Interviewer: Let's begin with the two sequences. The target is the large ribosomal subunit protein uL30 from a Chloroflexota bacterium, and the binder is a nanobody.
Target sequence: MAARRTSSNPRTIKVKWVRSEIGHKAAARGTIRALGLRRLHHTVVVADTPQIRGMLRRVAFLVEVTEPGAEGSAE
Starting nanobody: EVQLVESGGGLVQPGGSLRLSCAASGRTDGTISMGWFRQAPGQEREFVALISIDDGETDYSDSAKGRFTISRDNAKNTVYLQMNSLKPEDTGVYFCAAFVQRGAINVYWGQGTQVTVSS

This is the structural model for those sequences.
């Protein structure tokens, strides 16, 4: 019997804030804060949804994005 | 699931004011912040304002600072966006967003409310 996963287990991605938003638009800072990133160099785990992906695209130059268990592969 | 219902949009003249409301219902435990994003035709959704649920800290885009105020009703899971001194460039669909942490952070969106600023 397969009892490894019994409920919704959405894909997640890790987002680390790695570069200061100083000198960039305030909308980028707002997006960083909306994603729960409150301190430089800290990491949050977010759901992998199209809406979250769109937000990450806006701040791609400020963050490192890593999928759990899929590091360093194609992209 | 969290359900978000926006209201308060409409047509207003430049310099006018609108107050948007967003009521959250359903499974709201774990909500860490709520806020407003907007989308104008031909553009991607952009940040406007955010309020943190635990401490009430707010953050605003440069275009919103000084003109918009986000607030929360402590007795309800409802946030408001008071928009003053509206300009034509504020026109767009305003979406309420709730960021909910249950392990991972998810975002939930309302269906949006149209704000049109035109003379």
């Amino acid at each position: 019997m397969a009892a490894r996963r019994t409920s919704s287990n959405p894909r997640t991605i890790k987002v680390k804030w790695v570069r200061s938003e100083i000198g960039h638009k305030a909308a980028a800072r707002g997006t960083i804060r909306a994603l729960g990133l409150r301190r430089l160099h800290h990491t949050v785990v977010v759901a992998d949804t199209p809406q979250i992906r769109g937000m990450l695209r806006r701040v791609a130059f400020l963050v490192e994005v890593t999928e759990p268990g899929a590091e360093g592969s194609a992209e | 699931e969290v359900q978000l219902v926006e209201s308060g949009g409409g047509l207003v003249q430049p310099g006018g004011s609108l107050r948007l409301s967003c009521a959250a219902s359903g499974r709201t435990d774990g909500t860490i912040s709520m806020g407003w994003f907007r989308q104008a035709p031909g553009q991607e959704r952009e940040f406007v304002a955010l309020i943190s649920i635990d401490d009430g800290e707010t953050d605003y885009s440069d275009s919103a600072k000084g003109r918009f105020t986000i607030s929360r009703d402590n007795a309800k899971n409802t946030v408001y966006l008071q928009m003053n001194s509206l300009k034509p460039e504020d026109t767009g669909v305003y979406f309420c967003a709730a960021f909910v942490q249950r392990g991972a952070i998810n975002v939930y969106w309302g269906q949006g409310t149209q704000v049109t600023v035109s003379s």
Where do they meet?

Designer: The nanobody, numbered straight along the chain shown, sits over two kinds of target surface. One is helical and rich in positive charge: Arg29, Arg33 and Arg58, with the small Ala34 and the greasy Ile52 and Met55 close by. The other is a strand edge, Val45 to Ala47. The starting design's CDR3 lies along that strand, with Ile105 pairing backbone to backbone with Val45 and Ala47, while CDR2 offers acids to the arginines. All of this, contacts and outcomes alike, is computed from structure predictions; nothing here has been measured.

Interviewer: The starting design is our first reference. Take I32S in CDR1 with A104G in CDR3. Does this mutant make the binder stickier to the target?

Designer: No, less sticky, by prediction. In the reference, Ala104 packs against the target's Val45 and Val46, while Ile32 has no steady contact. The mutant gets no reliable placement, so its new contacts can't be read. Glycine has no side chain to offer those valines, which may contribute, but the two edits aren't separated. The reference stays.

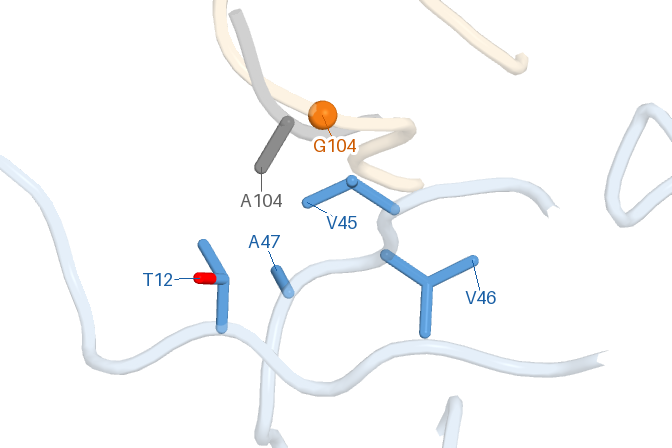
Close-up of A104G beside target residues Val45, Val46 and Ala47, with the old side chain gray, the new one orange and the target blue. Here and below, any dashes link polar atoms that lie close in one sampled model; the text counts only contacts that most of the models share.

Interviewer: Next, two CDR3 edits, F99L and A104F. How do you rate the pair for affinity: positive, negative or null?

Designer: Negative, most likely, so the reference is unchanged. Phe99 normally rests on the target's Ala34 and Met55, and Ala104 on Val45 and Val46. The model can't settle on a pose for the mutant. Phenylalanine is far bulkier than alanine, so crowding at 104 is a reasonable guess, though F99L could matter as well.

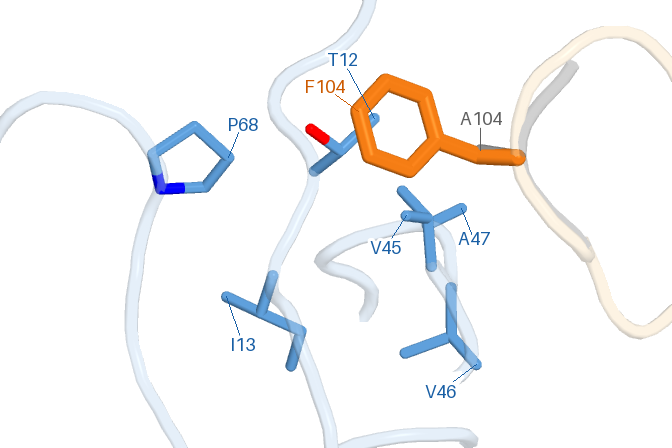
Close-up of A104F, laid onto the earlier design's pose, near target residues Val45, Val46 and Ala47.

Interviewer: Now CDR2, with L50E and S52W together. Is this mutant likely to hurt the interaction?

Designer: Yes, it likely hurts it, and the reference stands. Leu50 packs on the target's Arg33 and Ala34, whereas Ser52 only grazes Arg38. No dependable pose comes back for the mutant. Glutamate's charge could suit Arg33, but it gives up leucine's greasy surface against Ala34, which may be the cost. The tryptophan's share is unknown.

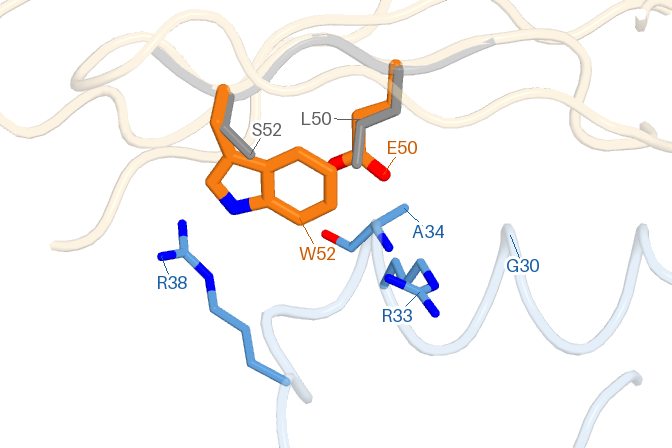
Close-up of L50E and S52W, laid onto the earlier design's pose, near target residues Arg33, Ala34 and Arg38.

Interviewer: Three edits this time: I32V in CDR1, plus F99L and I105M in CDR3. Is it true that they would leave binding unaffected?

Designer: No, binding would be expected to drop; the reference holds. Ile105 packs on the target's Val44 and Val46 besides its backbone pairing, and Phe99 covers Ala34 and Met55. The mutant's position is too uncertain to say what replaces these. Leucine lacks phenylalanine's aromatic ring, one possible factor among three edits.

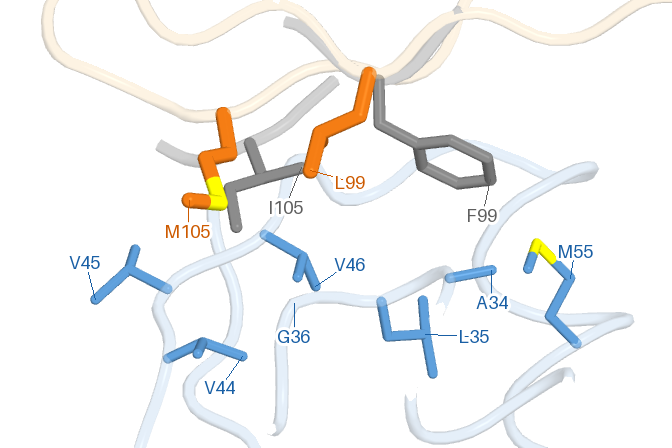
Close-up of I105M and F99L, laid onto the earlier design's pose, near target residues Ala34, Val44, Val46 and Met55.

Interviewer: D59R in CDR2, with F99Y and I105T in CDR3. Would swapping the reference for this mutant improve our hit?

Designer: No, a setback, according to the predictions, so we keep the reference. Asp59 forms a salt bridge with the target's Arg33, and Phe99 and Ile105 make the contacts already described. The mutant has no trustworthy pose. Arginine at 59 would set positive against positive, a likely contributor, though the edits can't be told apart.

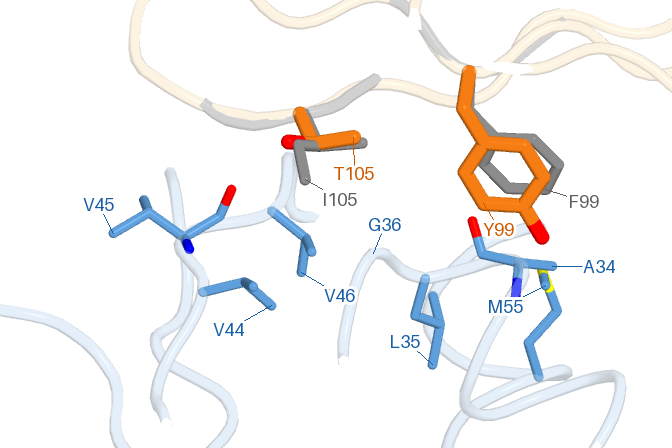
Close-up of I105T and F99Y, laid onto the earlier design's pose, near target residues Ala34, Val44, Val46 and Met55.

Interviewer: Two neighbors in CDR3, I105V and N106Y. Any binding penalty from this mutant?

Designer: None predicted; it's a bonus, and the mutant becomes the reference. Val105 keeps the backbone pairing with the target's Val45 and Ala47 and still packs on Val46, though no longer on Val44. Tyr106 stays on Ala47, as Asn106 did. The contacts barely change, so they don't really explain the gain.

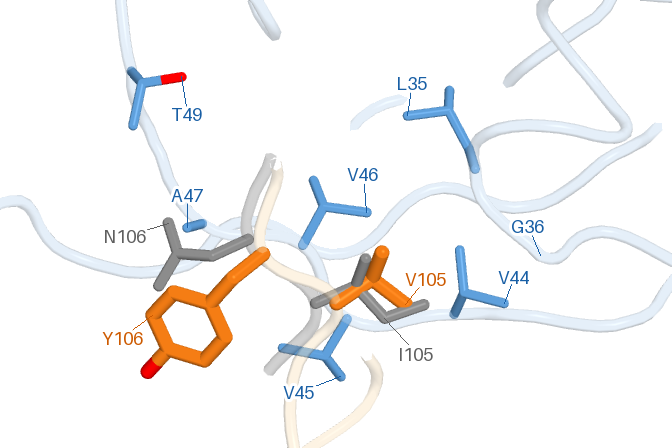
Close-up of I105V and N106Y near target residues Val44, Val45, Val46 and Ala47.

Interviewer: From that new reference, take G103N, V105Y and Y106E, all in CDR3. Does this mutant bind more tightly?

Designer: No, it's predicted to be much less sticky, and it isn't carried forward. Gly103 only brushes the target's Val45, while Val105 and Tyr106 hold Val46 and Ala47. None of the replacements can be placed with confidence. Glutamate would bring a charge to nonpolar Ala47, a plausible problem, but three edits changed at once.

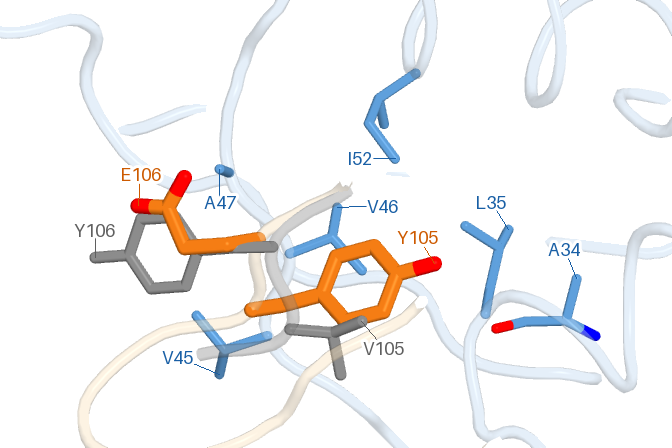
Close-up of V105Y and Y106E, laid onto the earlier design's pose, near target residues Val45, Val46 and Ala47.

Interviewer: L50P in CDR2 with V105T in CDR3: positive, negative or null for affinity?

Designer: Negative, most likely; the reference remains. This time the contacts are readable. Thr105 keeps everything Val105 had: the backbone pairing with the target's Val45 and Ala47, and packing on Val46. Pro50, however, merely grazes Gly30 where Leu50 packed on Arg33 and Ala34, and the binder's Phe47 lets go of Ala27. The visible losses therefore lie on the CDR2 side, which points to L50P without proving it.

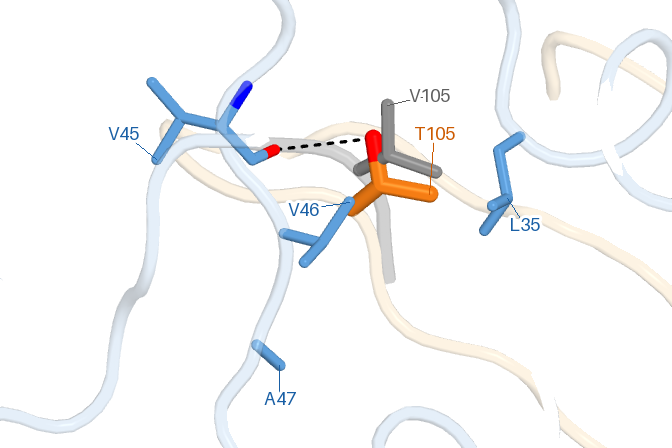
Close-up of V105T near target residues Val45, Val46 and Ala47.

Interviewer: I32L and S33N in CDR1, and F99H in CDR3. Is this mutant likely to hurt the interaction?

Designer: Yes, and badly, the predictions say; the reference stays put. Ser33's side chain hydrogen-bonds to the backbone of the target's Ala34, Ile32 lightly touches the stretch from Ala34 to Gly36, and Phe99 packs on Ala34 and Met55. The mutant's pose is unresolved. Histidine is more polar than phenylalanine, a poorer match for that greasy spot, but the blame can't be divided.

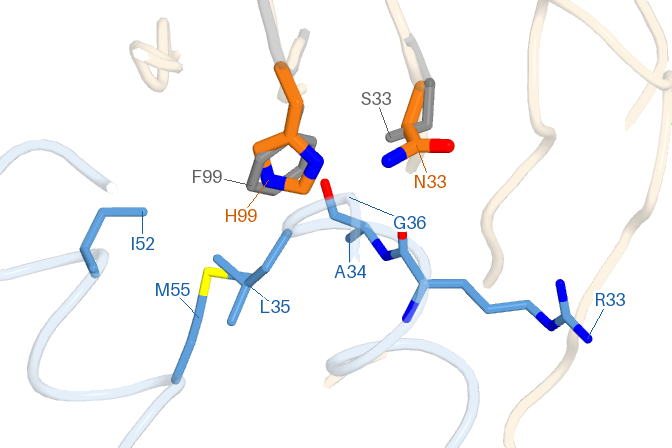
Close-up of F99H and S33N, laid onto the earlier design's pose, near target residues Ala34, Leu35 and Met55.

Interviewer: S33V in CDR1 and D54Y in CDR2. Would they leave binding unaffected?

Designer: No, binding would be expected to drop sharply, so the reference is kept. Ser33 has its hydrogen bond to the target's Ala34, and Asp54 sits at the edge of Arg38. Neither new side chain has a reliable position. Both are larger than what they replace, so crowding is possible, but the pair doesn't show which edit matters more.

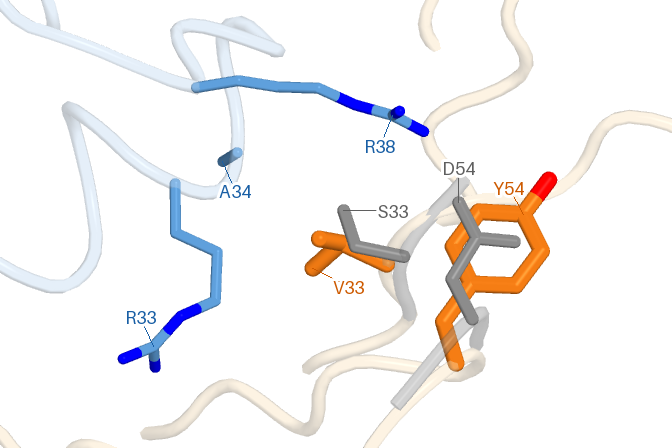
Close-up of S33V and D54Y near target residues Arg33, Ala34 and Arg38.

Interviewer: F99S and V107P, both in CDR3. Would swapping the reference for this mutant improve our hit?

Designer: No, a major setback by prediction, and the reference is untouched. Phe99 packs on the target's Ala34 and Met55, and Val107 on Ile52. No clear pose emerges for the mutant. Serine is small and polar, so it probably can't fill phenylalanine's place, while proline may disturb the loop. Either could be responsible.

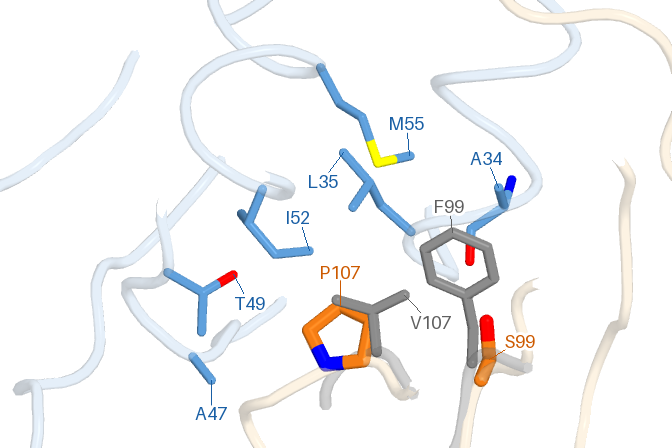
Close-up of F99S and V107P, laid onto the earlier design's pose, near target residues Ala34, Ile52 and Met55.

Interviewer: Two acids in CDR2 now, with E57L and D59R. Any binding penalty?

Designer: Yes, a predicted penalty; the reference carries on. Glu57 bridges to the target's Arg33, and Asp59 to both Arg29 and Arg33 while also packing on Gly30. The mutant can't be placed confidently. It removes one negative charge and reverses another in front of arginines, so lost attraction is the natural inference for the pair.

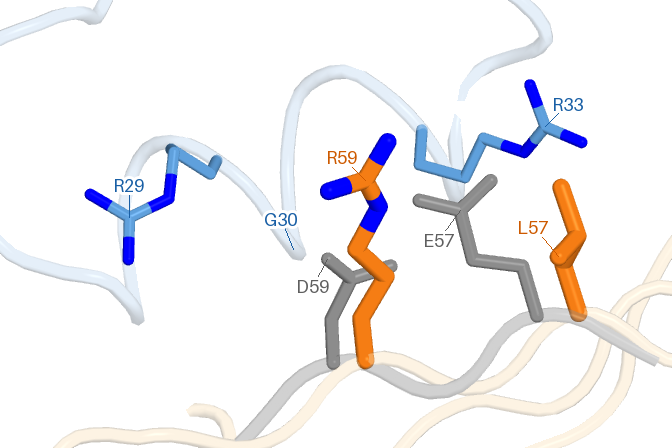
Close-up of D59R and E57L near target residues Arg29, Gly30 and Arg33.

Interviewer: S33M in CDR1, D54T in CDR2 and V105L in CDR3. Stickier?

Designer: No, far less sticky, as predicted, so the reference is unchanged. At stake are Ser33's hydrogen bond to the target's Ala34, Asp54's light touch on Arg38, and Val105's pairing along the strand. The model is unsure where any replacement goes. Methionine is much larger than serine and may crowd Ala34, but it's one of three suspects.

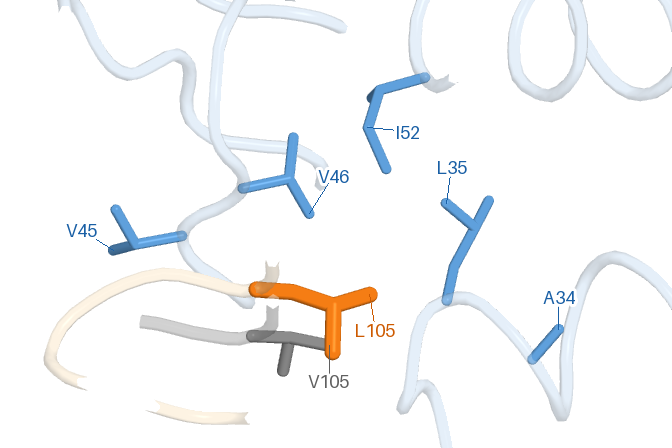
Close-up of V105L near target residues Val45, Val46 and Ile52.

Interviewer: D54E in CDR2 with Y106F in CDR3. How do you rate this mutant for affinity?

Designer: Null, most likely, so it isn't adopted. Glu54 grazes the target's Arg38 just as Asp54 did. Phe106 still packs on Ala47 and adds Pro10. Both edits are conservative, keeping the acid at 54 and the aromatic ring at 106, which fits the flat prediction.

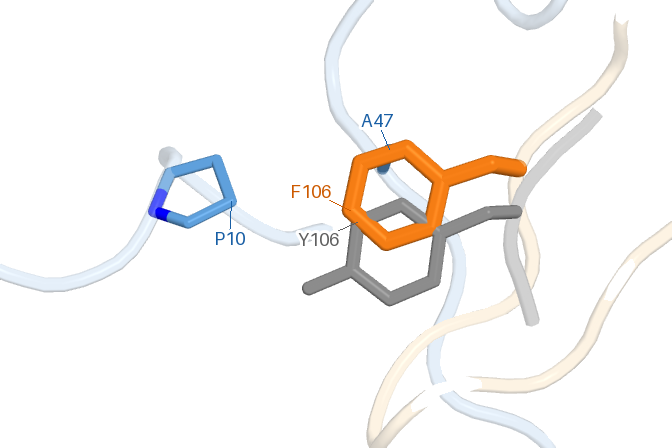
Close-up of Y106F near target residues Pro10 and Ala47.

Interviewer: D54T in CDR2 and F99Y in CDR3. Is this mutant likely to hurt the interaction?

Designer: Yes, it likely hurts it a great deal, and the reference stays. Phe99 packs on the target's Ala34 and Met55, while Asp54 touches Arg38 only lightly. The mutant's contacts can't be read with confidence. Tyrosine keeps the ring but adds a polar hydroxyl where the surroundings are greasy, which may be unwelcome; losing the acid at 54 may also count.

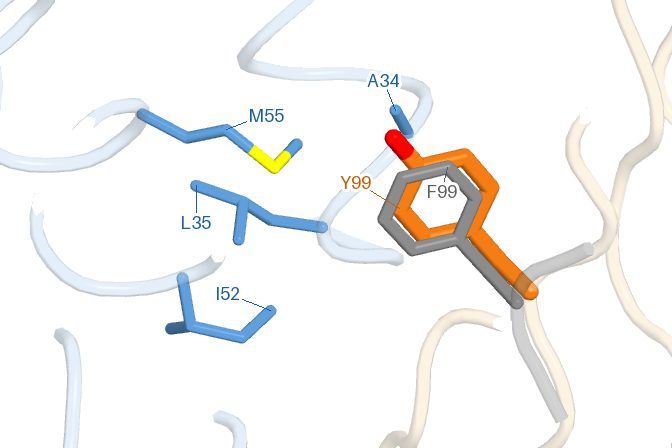
Close-up of F99Y near target residues Ala34, Ile52 and Met55.

Interviewer: D59S in CDR2 and V107L in CDR3. Is it true that binding would be unaffected?

Designer: No, binding would be expected to rise, and this mutant becomes the reference. Ser59 loses the salt bridges to the target's Arg29 and Arg33 and only skims Gly30 and Arg33. Leu107, though, packs on Gln51, Ile52 and Met55, where Val107 reached Ile52 alone. Elsewhere, the binder's Arg45 gains a backbone hydrogen bond to Arg58, and Trp109 packs on Met55. Leucine's extra greasy bulk probably helps, though the edits weren't split.

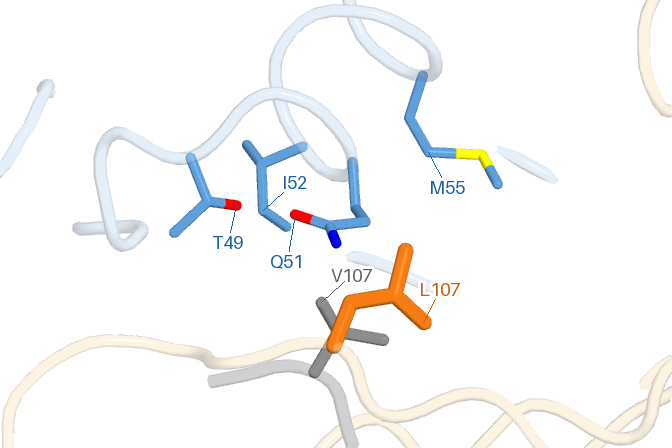
Close-up of V107L near target residues Gln51, Ile52 and Met55.

Interviewer: From there, S33A in CDR1, S59D in CDR2 and Y106N in CDR3. Would swapping the reference for this mutant improve our hit?

Designer: Yes, an improvement by prediction, and it takes over as the reference. The whole pose shifts. Ala33 packs on the target's Ala34 in place of Ser33's hydrogen bond. The restored Asp59 packs on Ala27, hydrogen-bonds to Thr31 and bridges to Arg58. Asn106, also restored, keeps Ala47 but not Pro10. Phe47 trades Ala27 and Gly30 for Met55, Arg45's backbone bond to Arg58 goes, and Ile32 and Phe37 gain packing on Ala34 and Gln51. An acid facing arginine is an obvious plus, but with the pose moving, no single edit earns the credit.

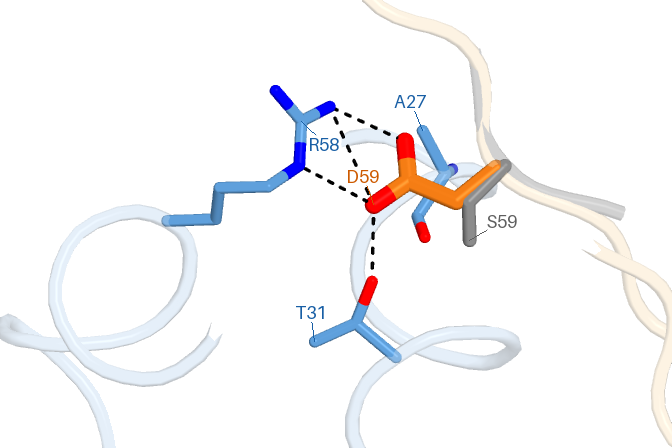
Close-up of S59D, with the old binder laid onto the new pose, near target residues Ala27, Thr31 and Arg58.

Interviewer: So which design ends up best, and how does it compare with the start?

Designer: That last mutant is the best overall. It differs from the start by S33A, I105V and V107L, and is predicted to be far better, with moderate confidence in its modelled interface.
Final nanobody: EVQLVESGGGLVQPGGSLRLSCAASGRTDGTIAMGWFRQAPGQEREFVALISIDDGETDYSDSAKGRFTISRDNAKNTVYLQMNSLKPEDTGVYFCAAFVQRGAVNLYWGQGTQVTVSS

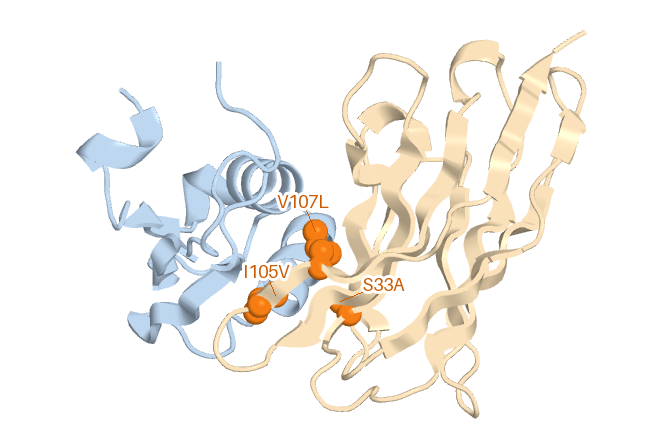
The whole final complex, with the target pale blue, the binder pale orange and the side chains that differ from the start shown as orange spheres.

Interviewer: What does this target want from a binder?

Designer: The predictions favor three things, with the caution that every mutant combined edits.

First, a CDR3 that pairs with the strand at Val45 and Ala47. Position 105 does best as valine or isoleucine; threonine kept the contacts but only appeared in weaker mutants, as did methionine, leucine and tyrosine. Alanine suits 104, since glycine and phenylalanine both came with losses. Position 106 accepts asparagine, tyrosine or phenylalanine; glutamate appeared in a much weaker mutant.

Second, greasy side chains over Ala34, Ile52 and Met55. Keep phenylalanine at 99: leucine, tyrosine, histidine and serine all sat in weaker mutants. Keep leucine at 50, and use leucine or valine at 107, not proline. At 33, beside Ala34, stay small: alanine or serine, rather than asparagine, valine or methionine.

Third, acids facing the arginines. Aspartate at 59 and glutamate at 57 fit that role, and an acid at 54 looks safer than threonine or tyrosine. Serine at 59 was tolerated alongside V107L, but arginine there came with a loss both times. Above all, avoid putting positive charge against this positive surface, or polar and oversized groups in its greasy spots.